# Binder substitutions against a halobacterial DUF4242 protein

A tryptophan on a β-strand marks the binding site on this DUF4242 domain-containing protein from Halobacteria, amid other hydrophobic side chains and aspartate-rich loops. All structures, and every gain, loss or lack of change described here, were estimated by computation rather than measured.

Target sequence, possibly one domain of the protein: MTDQDLIDFGIWRRMNEDVTTEEAKRDALEASQGAIAELREEGLEVEWVRTDVLEDPDDDTDCAYCHYRASSEEVIREHSERAGLPVTELTRMDDQFDRSDLE

Starting 89-residue minibinder: SVVEKMEIALEEMKKLIKEGASKEEAFKINLEAYLLMEELIELMKKNPTEELIKSVKRAHYQFSRLNFDLYKGYEGFKVFSISSKDVNN

The binder's third helix lay across target Trp12 and Leu54, and its second helix reached target Asp98, Arg99 and Leu102. Its C-terminal loop paired backbones with target Phe97. Each candidate was made from the running best and compared with it, and all substitutions were in the binder.

## 1. K54L, R65I and K78F

In the third helix, Lys54 grazed target Pro57, while Arg65 lay against target Trp12 and formed a salt bridge with Glu89. Loop residue Lys78 touched target Asp95, Gln96 and Phe97.

Predicted affinity decreased sharply. The new leucine met Pro57 and the isoleucine kept Trp12, but the salt bridge disappeared and the phenylalanine lost Gln96. Removing three positive charges beside an acidic target was a plausible cause.

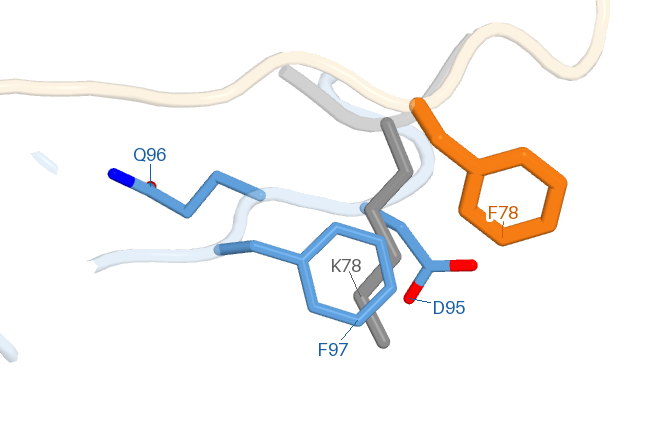
K78F beside target Asp95, Gln96 and Phe97, with the old side chain gray, the new one orange and target residues blue. Here and below, any dashes link polar atoms that lie close in one sampled model; a bond that most other predictions lack is treated as absent in the text.

## 2. K54H, Y61W and F80T

Lys54 was at the edge of target Pro57, and Tyr61 in the same helix covered target Trp12, Leu54, Asp56 and Cys63. Loop residue Phe80 contacted target Phe97 and Leu102.

The candidate underperformed in silico. Histidine reached Pro57, and tryptophan kept the tyrosine's partners. The smaller threonine lost Leu102, and neighboring binder Ser81 lost its hydrogen bonds to target Arg50 and Gln96, suggesting a less secure loop.

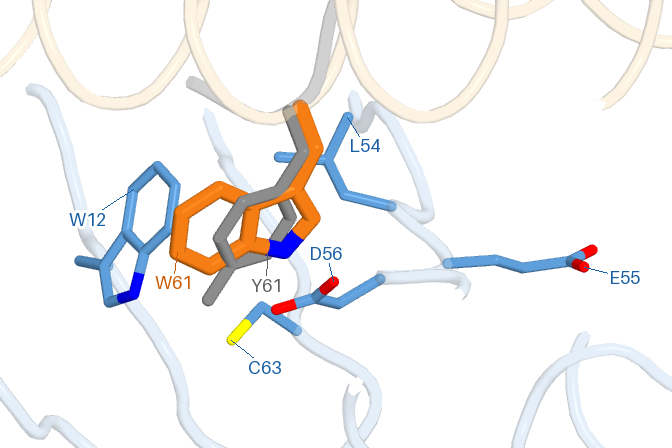
Y61W with target Trp12, Leu54, Glu55, Asp56 and Cys63.

## 3. V79G

Loop residue Val79 rested against target Gln96 and made a backbone hydrogen bond with Phe97.

The substitution was predicted to be advantageous and entered the running best. Glycine gave up the Gln96 contact but kept the backbone bond. Elsewhere, binder Phe27, His60 and Asn67 gained contacts with target Phe97, Leu54 and Tyr65, respectively, while some others lapsed. Glycine's conformational freedom may have let the loop settle more comfortably.

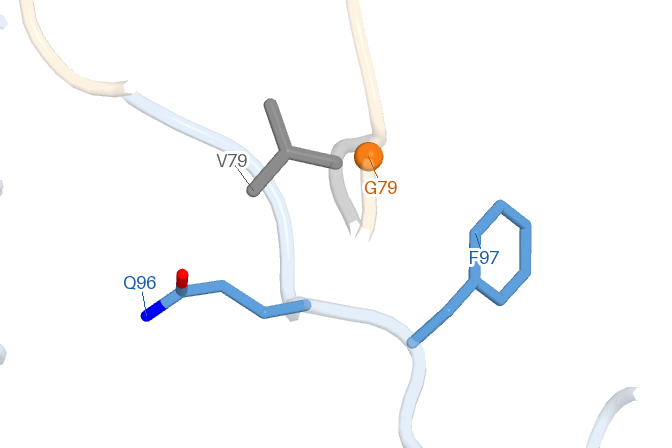
V79G with target Gln96 and Phe97.

## 4. L35A, K78M and S81D

Leu35 in the second helix only brushed target Arg99 and Leu102. In the loop, Lys78 touched target Asp94, Asp95 and Phe97, and Ser81 hydrogen-bonded to target Arg50 and Gln96.

This combination was predicted to bind worse. Alanine made no stable contact, and methionine kept only Phe97. Asp81 bonded to Gln96 and the Phe97 backbone but lost Arg50, despite their opposite charges. Making the loop more negative beside the target's aspartates probably contributed.

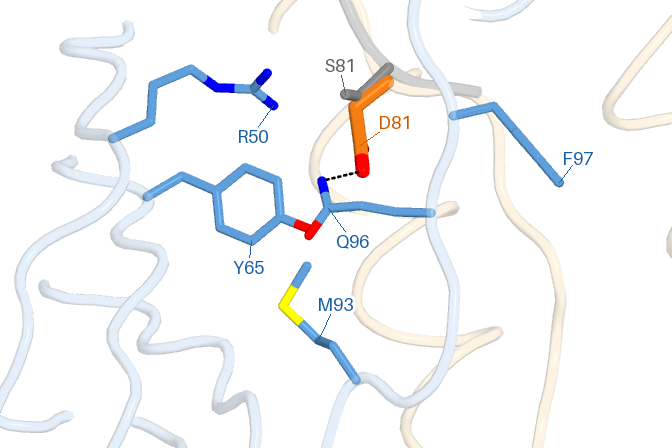
S81D with target Arg50, Tyr65, Met93, Gln96 and Phe97.

## 5. L35D, E38N and F68P

In the second helix, Leu35 skirted target Arg99 and Leu102, and Glu38 formed a salt bridge with Arg99. Phe68 in the third helix sat among target Gly10, Ile11, Trp12, Tyr65, Glu89 and Thr91.

The changes were predicted to be severely damaging, and the binder could not be placed reliably on the target. Proline both removes the aromatic ring and disrupts helical hydrogen bonding, making F68P the likeliest cause, although it was not tested alone.

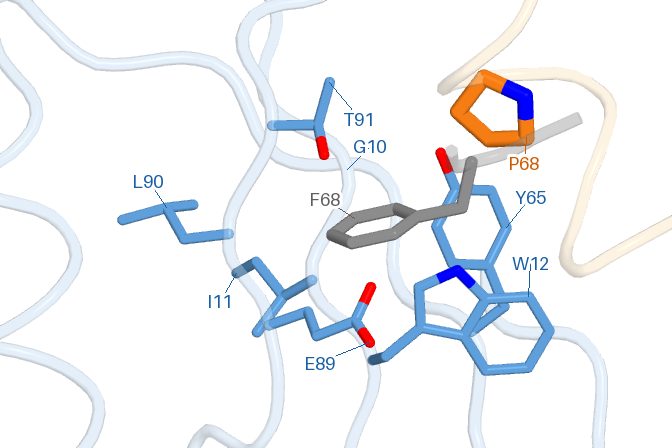
F68P with target Gly10, Ile11, Trp12, Tyr65, Glu89, Leu90 and Thr91.

## 6. F27K and S55I

Phe27 in the second helix touched target Phe97, whereas Ser55 in the third had no lasting target contact.

The candidate was superior by the score, and both substitutions were carried forward. Neither new side chain steadily touched the target, though binder Tyr34 and Ser81 regained packing with target Asp98 and Gln96, respectively. The contacts did not clearly explain the gain, but added positive charge may have suited the acidic target.

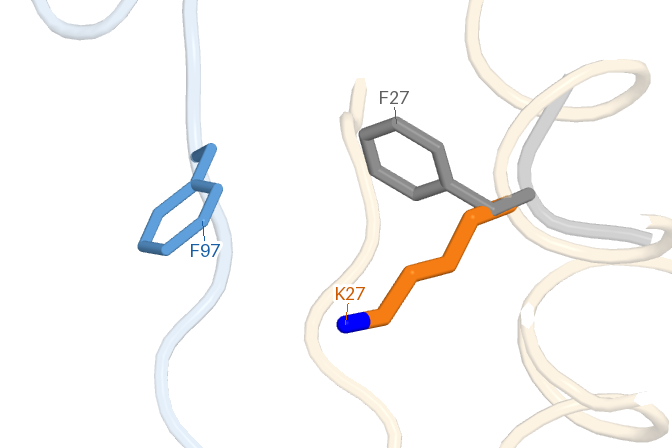
F27K with target Phe97.

## 7. S84D

Loop residue Ser84 lay against target Asp52, hydrogen-bonding to it through both backbone and side chain, and also bonded to the Val53 backbone.

The substitution was predicted to be tolerated, with essentially no change, and was not retained. Aspartate kept the packing and the bonds involving backbone, but replaced the side-chain bond to Asp52 with a close like charge. The preserved interactions apparently mattered more than the hydroxyl.

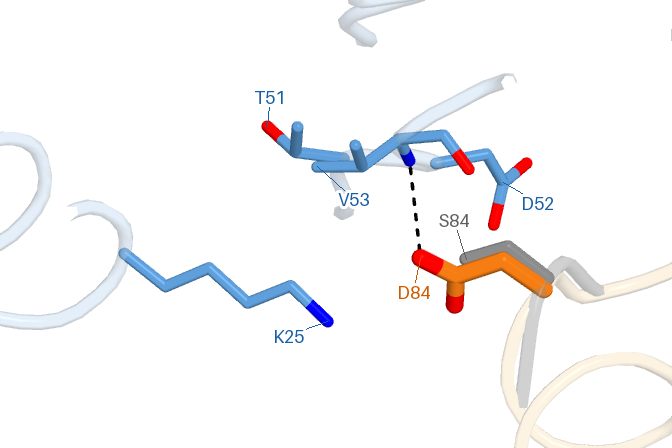
S84D with target Lys25, Thr51, Asp52 and Val53.

## 8. M44K, Y61L and N88R

Met44 in the second helix had no consistent target partner. Tyr61 contacted target Trp12, Leu54, Asp56 and Cys63, and Asn88 near the C-terminus hydrogen-bonded to the target's Val53 backbone.

Predicted affinity increased, and all three substitutions joined the running best. Lys44 stayed clear of the target, while Arg88 lost the hydrogen bond and approached the like-charged target Lys25. Leu61 kept the tyrosine's partners except Cys63, and binder Lys57, Ser64 and Phe68 gained contacts with target Pro57, Trp12 and Leu90, respectively. A smaller residue may have seated the helix better, or the extra positive charge may have helped.

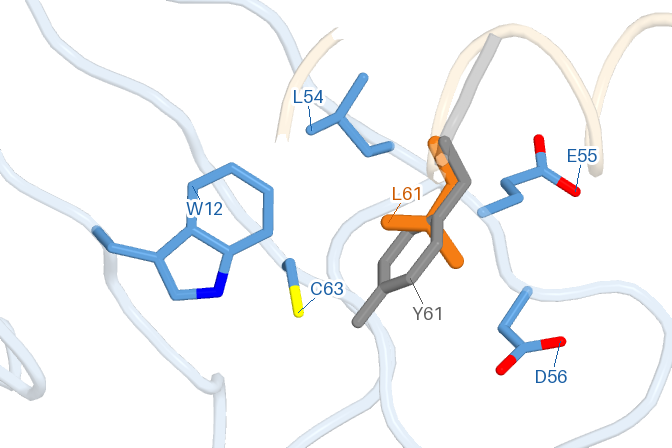
Y61L with target Trp12, Leu54, Glu55, Asp56 and Cys63.

## 9. R58Q, Y71F and F80Y

In the third helix, Arg58 touched target Pro57 and formed a salt bridge with Asp58, while Tyr71 met target Met93 and Asp94 and hydrogen-bonded to the Asp95 backbone. Phe80 covered target Phe97, Asp98 and Leu102.

The candidate was inferior by the score. Tyr80 kept the same partners, but Gln58 retained only Pro57. Phe71 lay against target Tyr65, Met93 and Gln96 without a hydrogen bond. The lost polar interactions offered the simplest explanation.

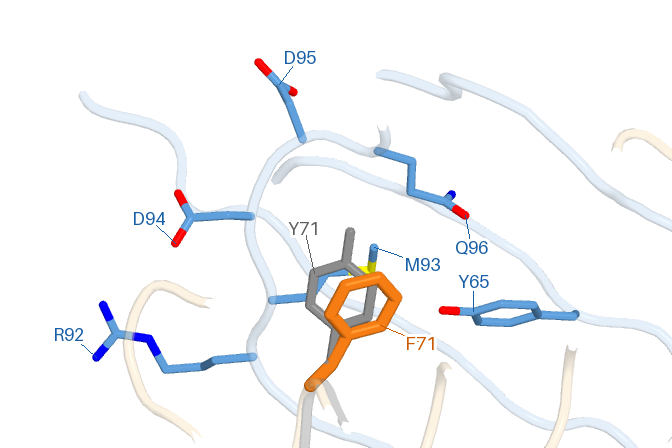
Y71F with target Tyr65, Arg92, Met93, Asp94, Asp95 and Gln96.

## 10. E38Y and F80V

Glu38 paired with the charge of target Arg99, and Phe80 spanned target Phe97, Asp98 and Leu102.

The pair was predicted to bind far worse. Tyrosine touched Arg99 but could not form a salt bridge, and valine reached only Phe97, as threonine had in candidate 2. Either loss could have weakened the hold on the target's C-terminal segment.

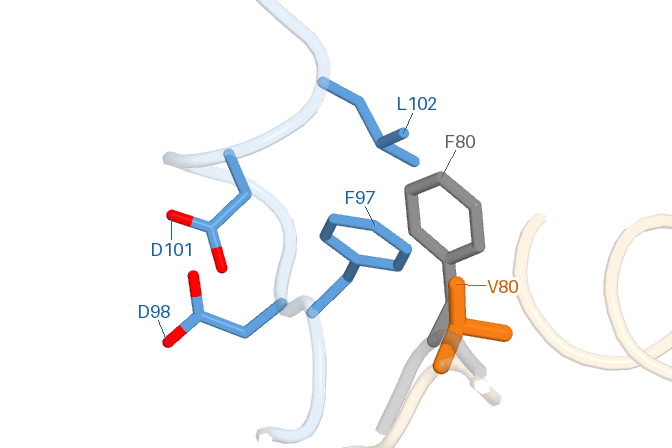
F80V with target Phe97, Asp98, Asp101 and Leu102.

## 11. H60L and S64A

Both residues sat in the third helix, His60 against target Leu54 and Ser64 against target Trp12 and Leu54.

Predicted affinity fell. The new side chains kept the same partners, so the contacts did not account for the decline. Greater hydrophobicity brought no net benefit here, even beside a hydrophobic patch.

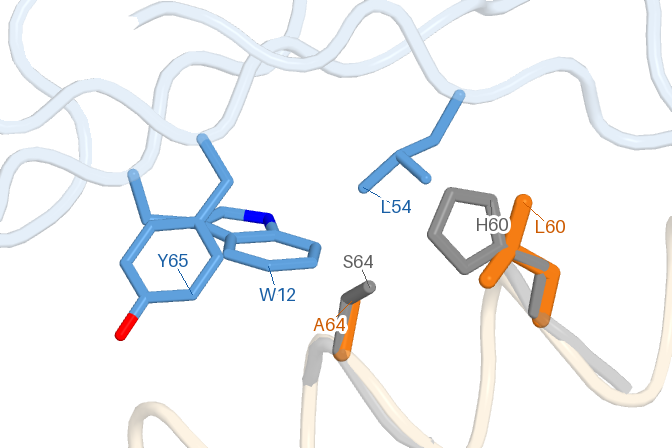
S64A and H60L with target Trp12, Leu54 and Tyr65.

## 12. R65K, G79S and S81V

Arg65 engaged target Trp12 and Glu89. In the loop, Gly79 and Ser81 paired with the backbone of target Phe97, and Ser81 also hydrogen-bonded to target Arg50 and Gln96.

The candidate underperformed by a wide margin in silico. Lysine preserved the arginine's interactions, and both backbone pairings survived. Val81 still touched Gln96 but, lacking a hydroxyl, lost the bonds to it and Arg50. That loss was a likely contributor, perhaps compounded by reduced flexibility at position 79.

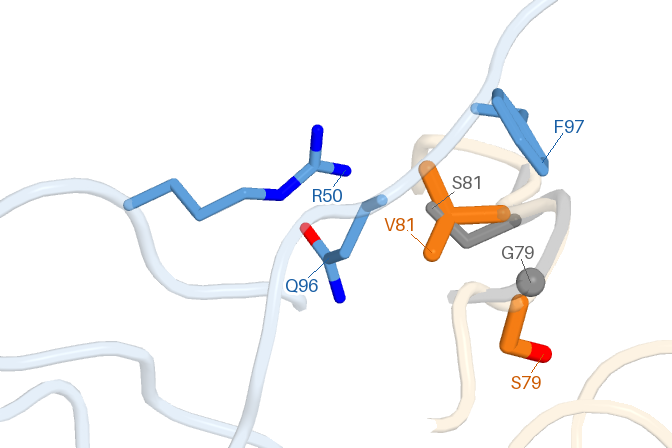
S81V and G79S with target Arg50, Gln96 and Phe97.

## 13. Y34L

Tyr34 in the second helix leaned against target Asp98 and hydrogen-bonded to the Arg99 backbone.

This single substitution was predicted to be strongly damaging. Leucine touched Arg99 but lost both original interactions, and new contacts from binder Leu35 and Asn67 did not compensate. The position appeared to need tyrosine's reach and hydrogen-bonding ability.

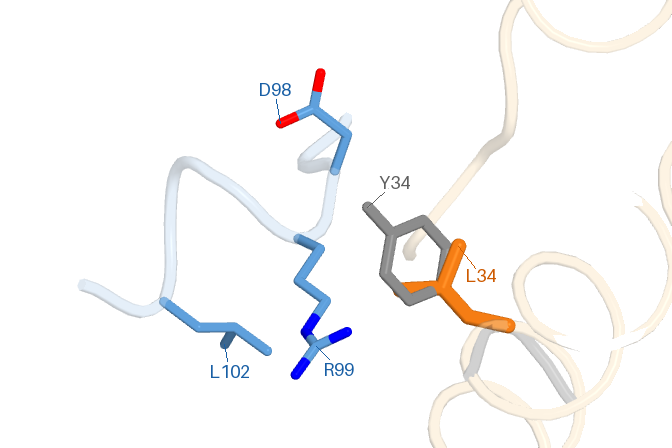
Y34L with target Asp98, Arg99 and Leu102.

## 14. N67F

Asn67 in the third helix made only glancing contact with target Tyr65.

The variant was predicted to bind worse. Phenylalanine pressed against target Tyr65 and Gln96, while binder Ser81 lost its own packing with Gln96. The ring may have crowded the site that the loop used.

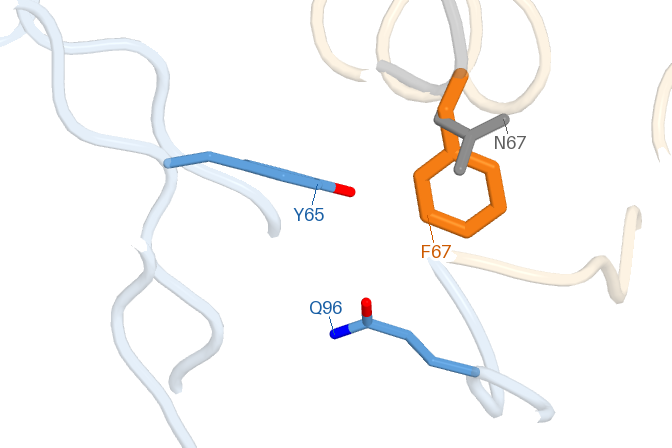
N67F with target Tyr65 and Gln96.

## 15. I82F

Loop residue Ile82 hydrogen-bonded to target Arg50 through its backbone.

The substitution proved inferior by the score. Phenylalanine only skimmed target Arg50 and Asp52, and the hydrogen bond disappeared, although binder Ser83 now touched Arg50. The bulkier side chain probably shifted the local backbone.

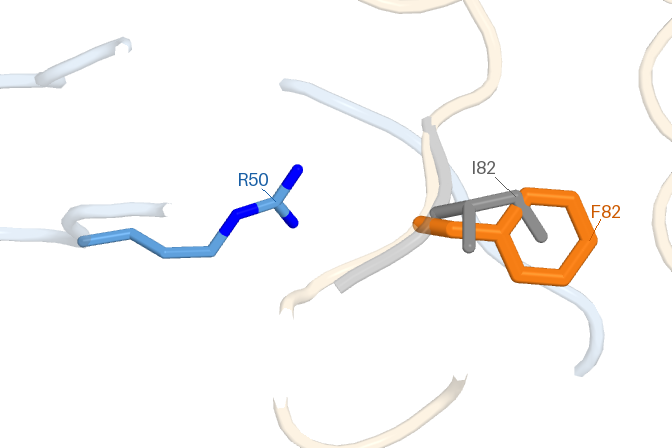
I82F with target Arg50.

## 16. E38K, S64A and Y71I

Glu38 formed the salt bridge with target Arg99, and Ser64 touched target Trp12 and Leu54. Tyr71 contacted target Met93, Asp94 and the Asp95 backbone.

Predicted affinity dropped steeply. Alanine kept its partners, but Lys38 had no stable contact and Ile71 retained only Met93. Binder Tyr34 and Phe80 also lost target Asp98, and binder Ser81 lost its bond to Gln96. Charge reversal opposite Arg99 and the missing tyrosine probably loosened this side of the interface.

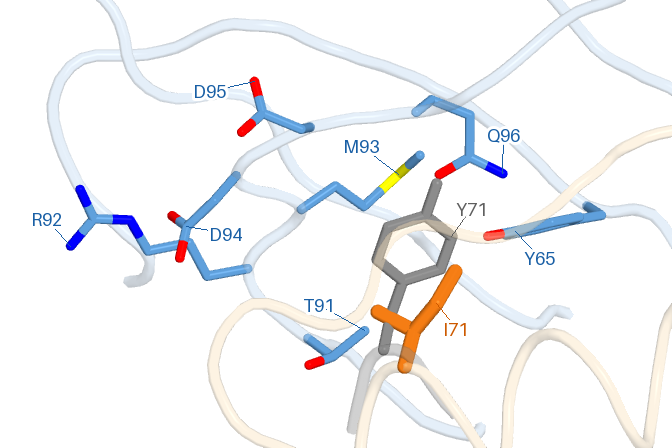
Y71I with target Tyr65, Thr91, Arg92, Met93, Asp94, Asp95 and Gln96.

## 17. K54M

Lys54 in the third helix now rested against target Pro57.

The candidate performed about equally in silico, and the running best was unchanged. Methionine kept the contact, suggesting that a long aliphatic chain sufficed without the charge. By extension, the losses in candidates 1 and 2 probably did not stem from removing this charge alone.

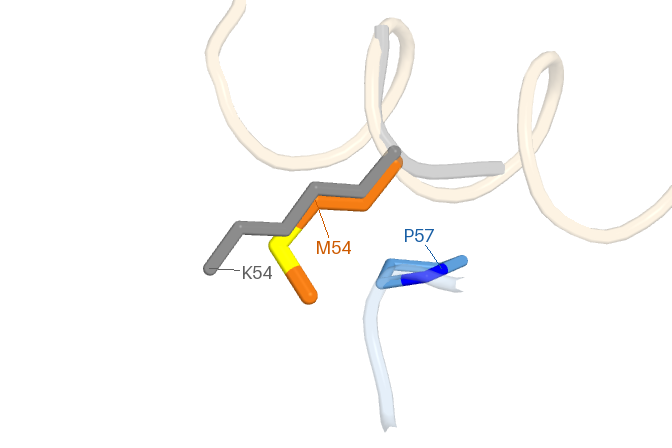
K54M with target Pro57.

## The resulting design and what the target favors

The best design overall was candidate 8, carrying F27K, M44K, S55I, Y61L, V79G and N88R. It was predicted to bind far better than the starting design, and its interface was modelled with confidence.

Final sequence: SVVEKMEIALEEMKKLIKEGASKEEAKKINLEAYLLMEELIELKKKNPTEELIKIVKRAHLQFSRLNFDLYKGYEGFKGFSISSKDVRN

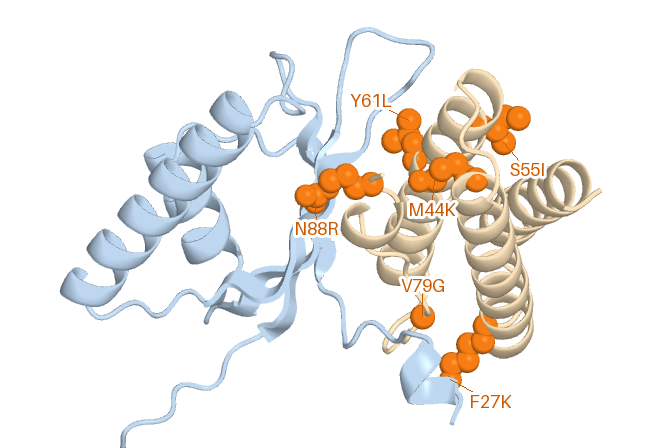
The final complex, with the target pale blue, the binder pale orange and side chains that differ from the start as orange spheres.

The predictions favored a helix laid across target Trp12 and Leu54, with aromatic Phe68 at its center, leucine at 61, and His60 and Ser64 left in place. Around it, binder Lys57 and Arg58 paired with target Glu55 and Asp58, and binder Arg65 and Lys72 with target Glu89. Added positive charge accompanied two gains, but position 38 favored an acid opposite target Arg99.

Along the target's C-terminal segment, the predictions favored hydrogen-bonding tyrosines at binder positions 34 and 71, lysine at 78, glycine at 79, a large aromatic at 80 and serine at 81. The evidence was most direct for Tyr34 and Gly79, whose positions were tested alone, whereas the other preferences were inferred from combined substitutions. Positions 54 and 84 tolerated methionine and aspartate, respectively.

The predictions argued against proline in the contact helix, phenylalanine at 67 or 82, small side chains at 80, and trading the interface's salt bridges or hydrogen bonds for hydrophobic contact.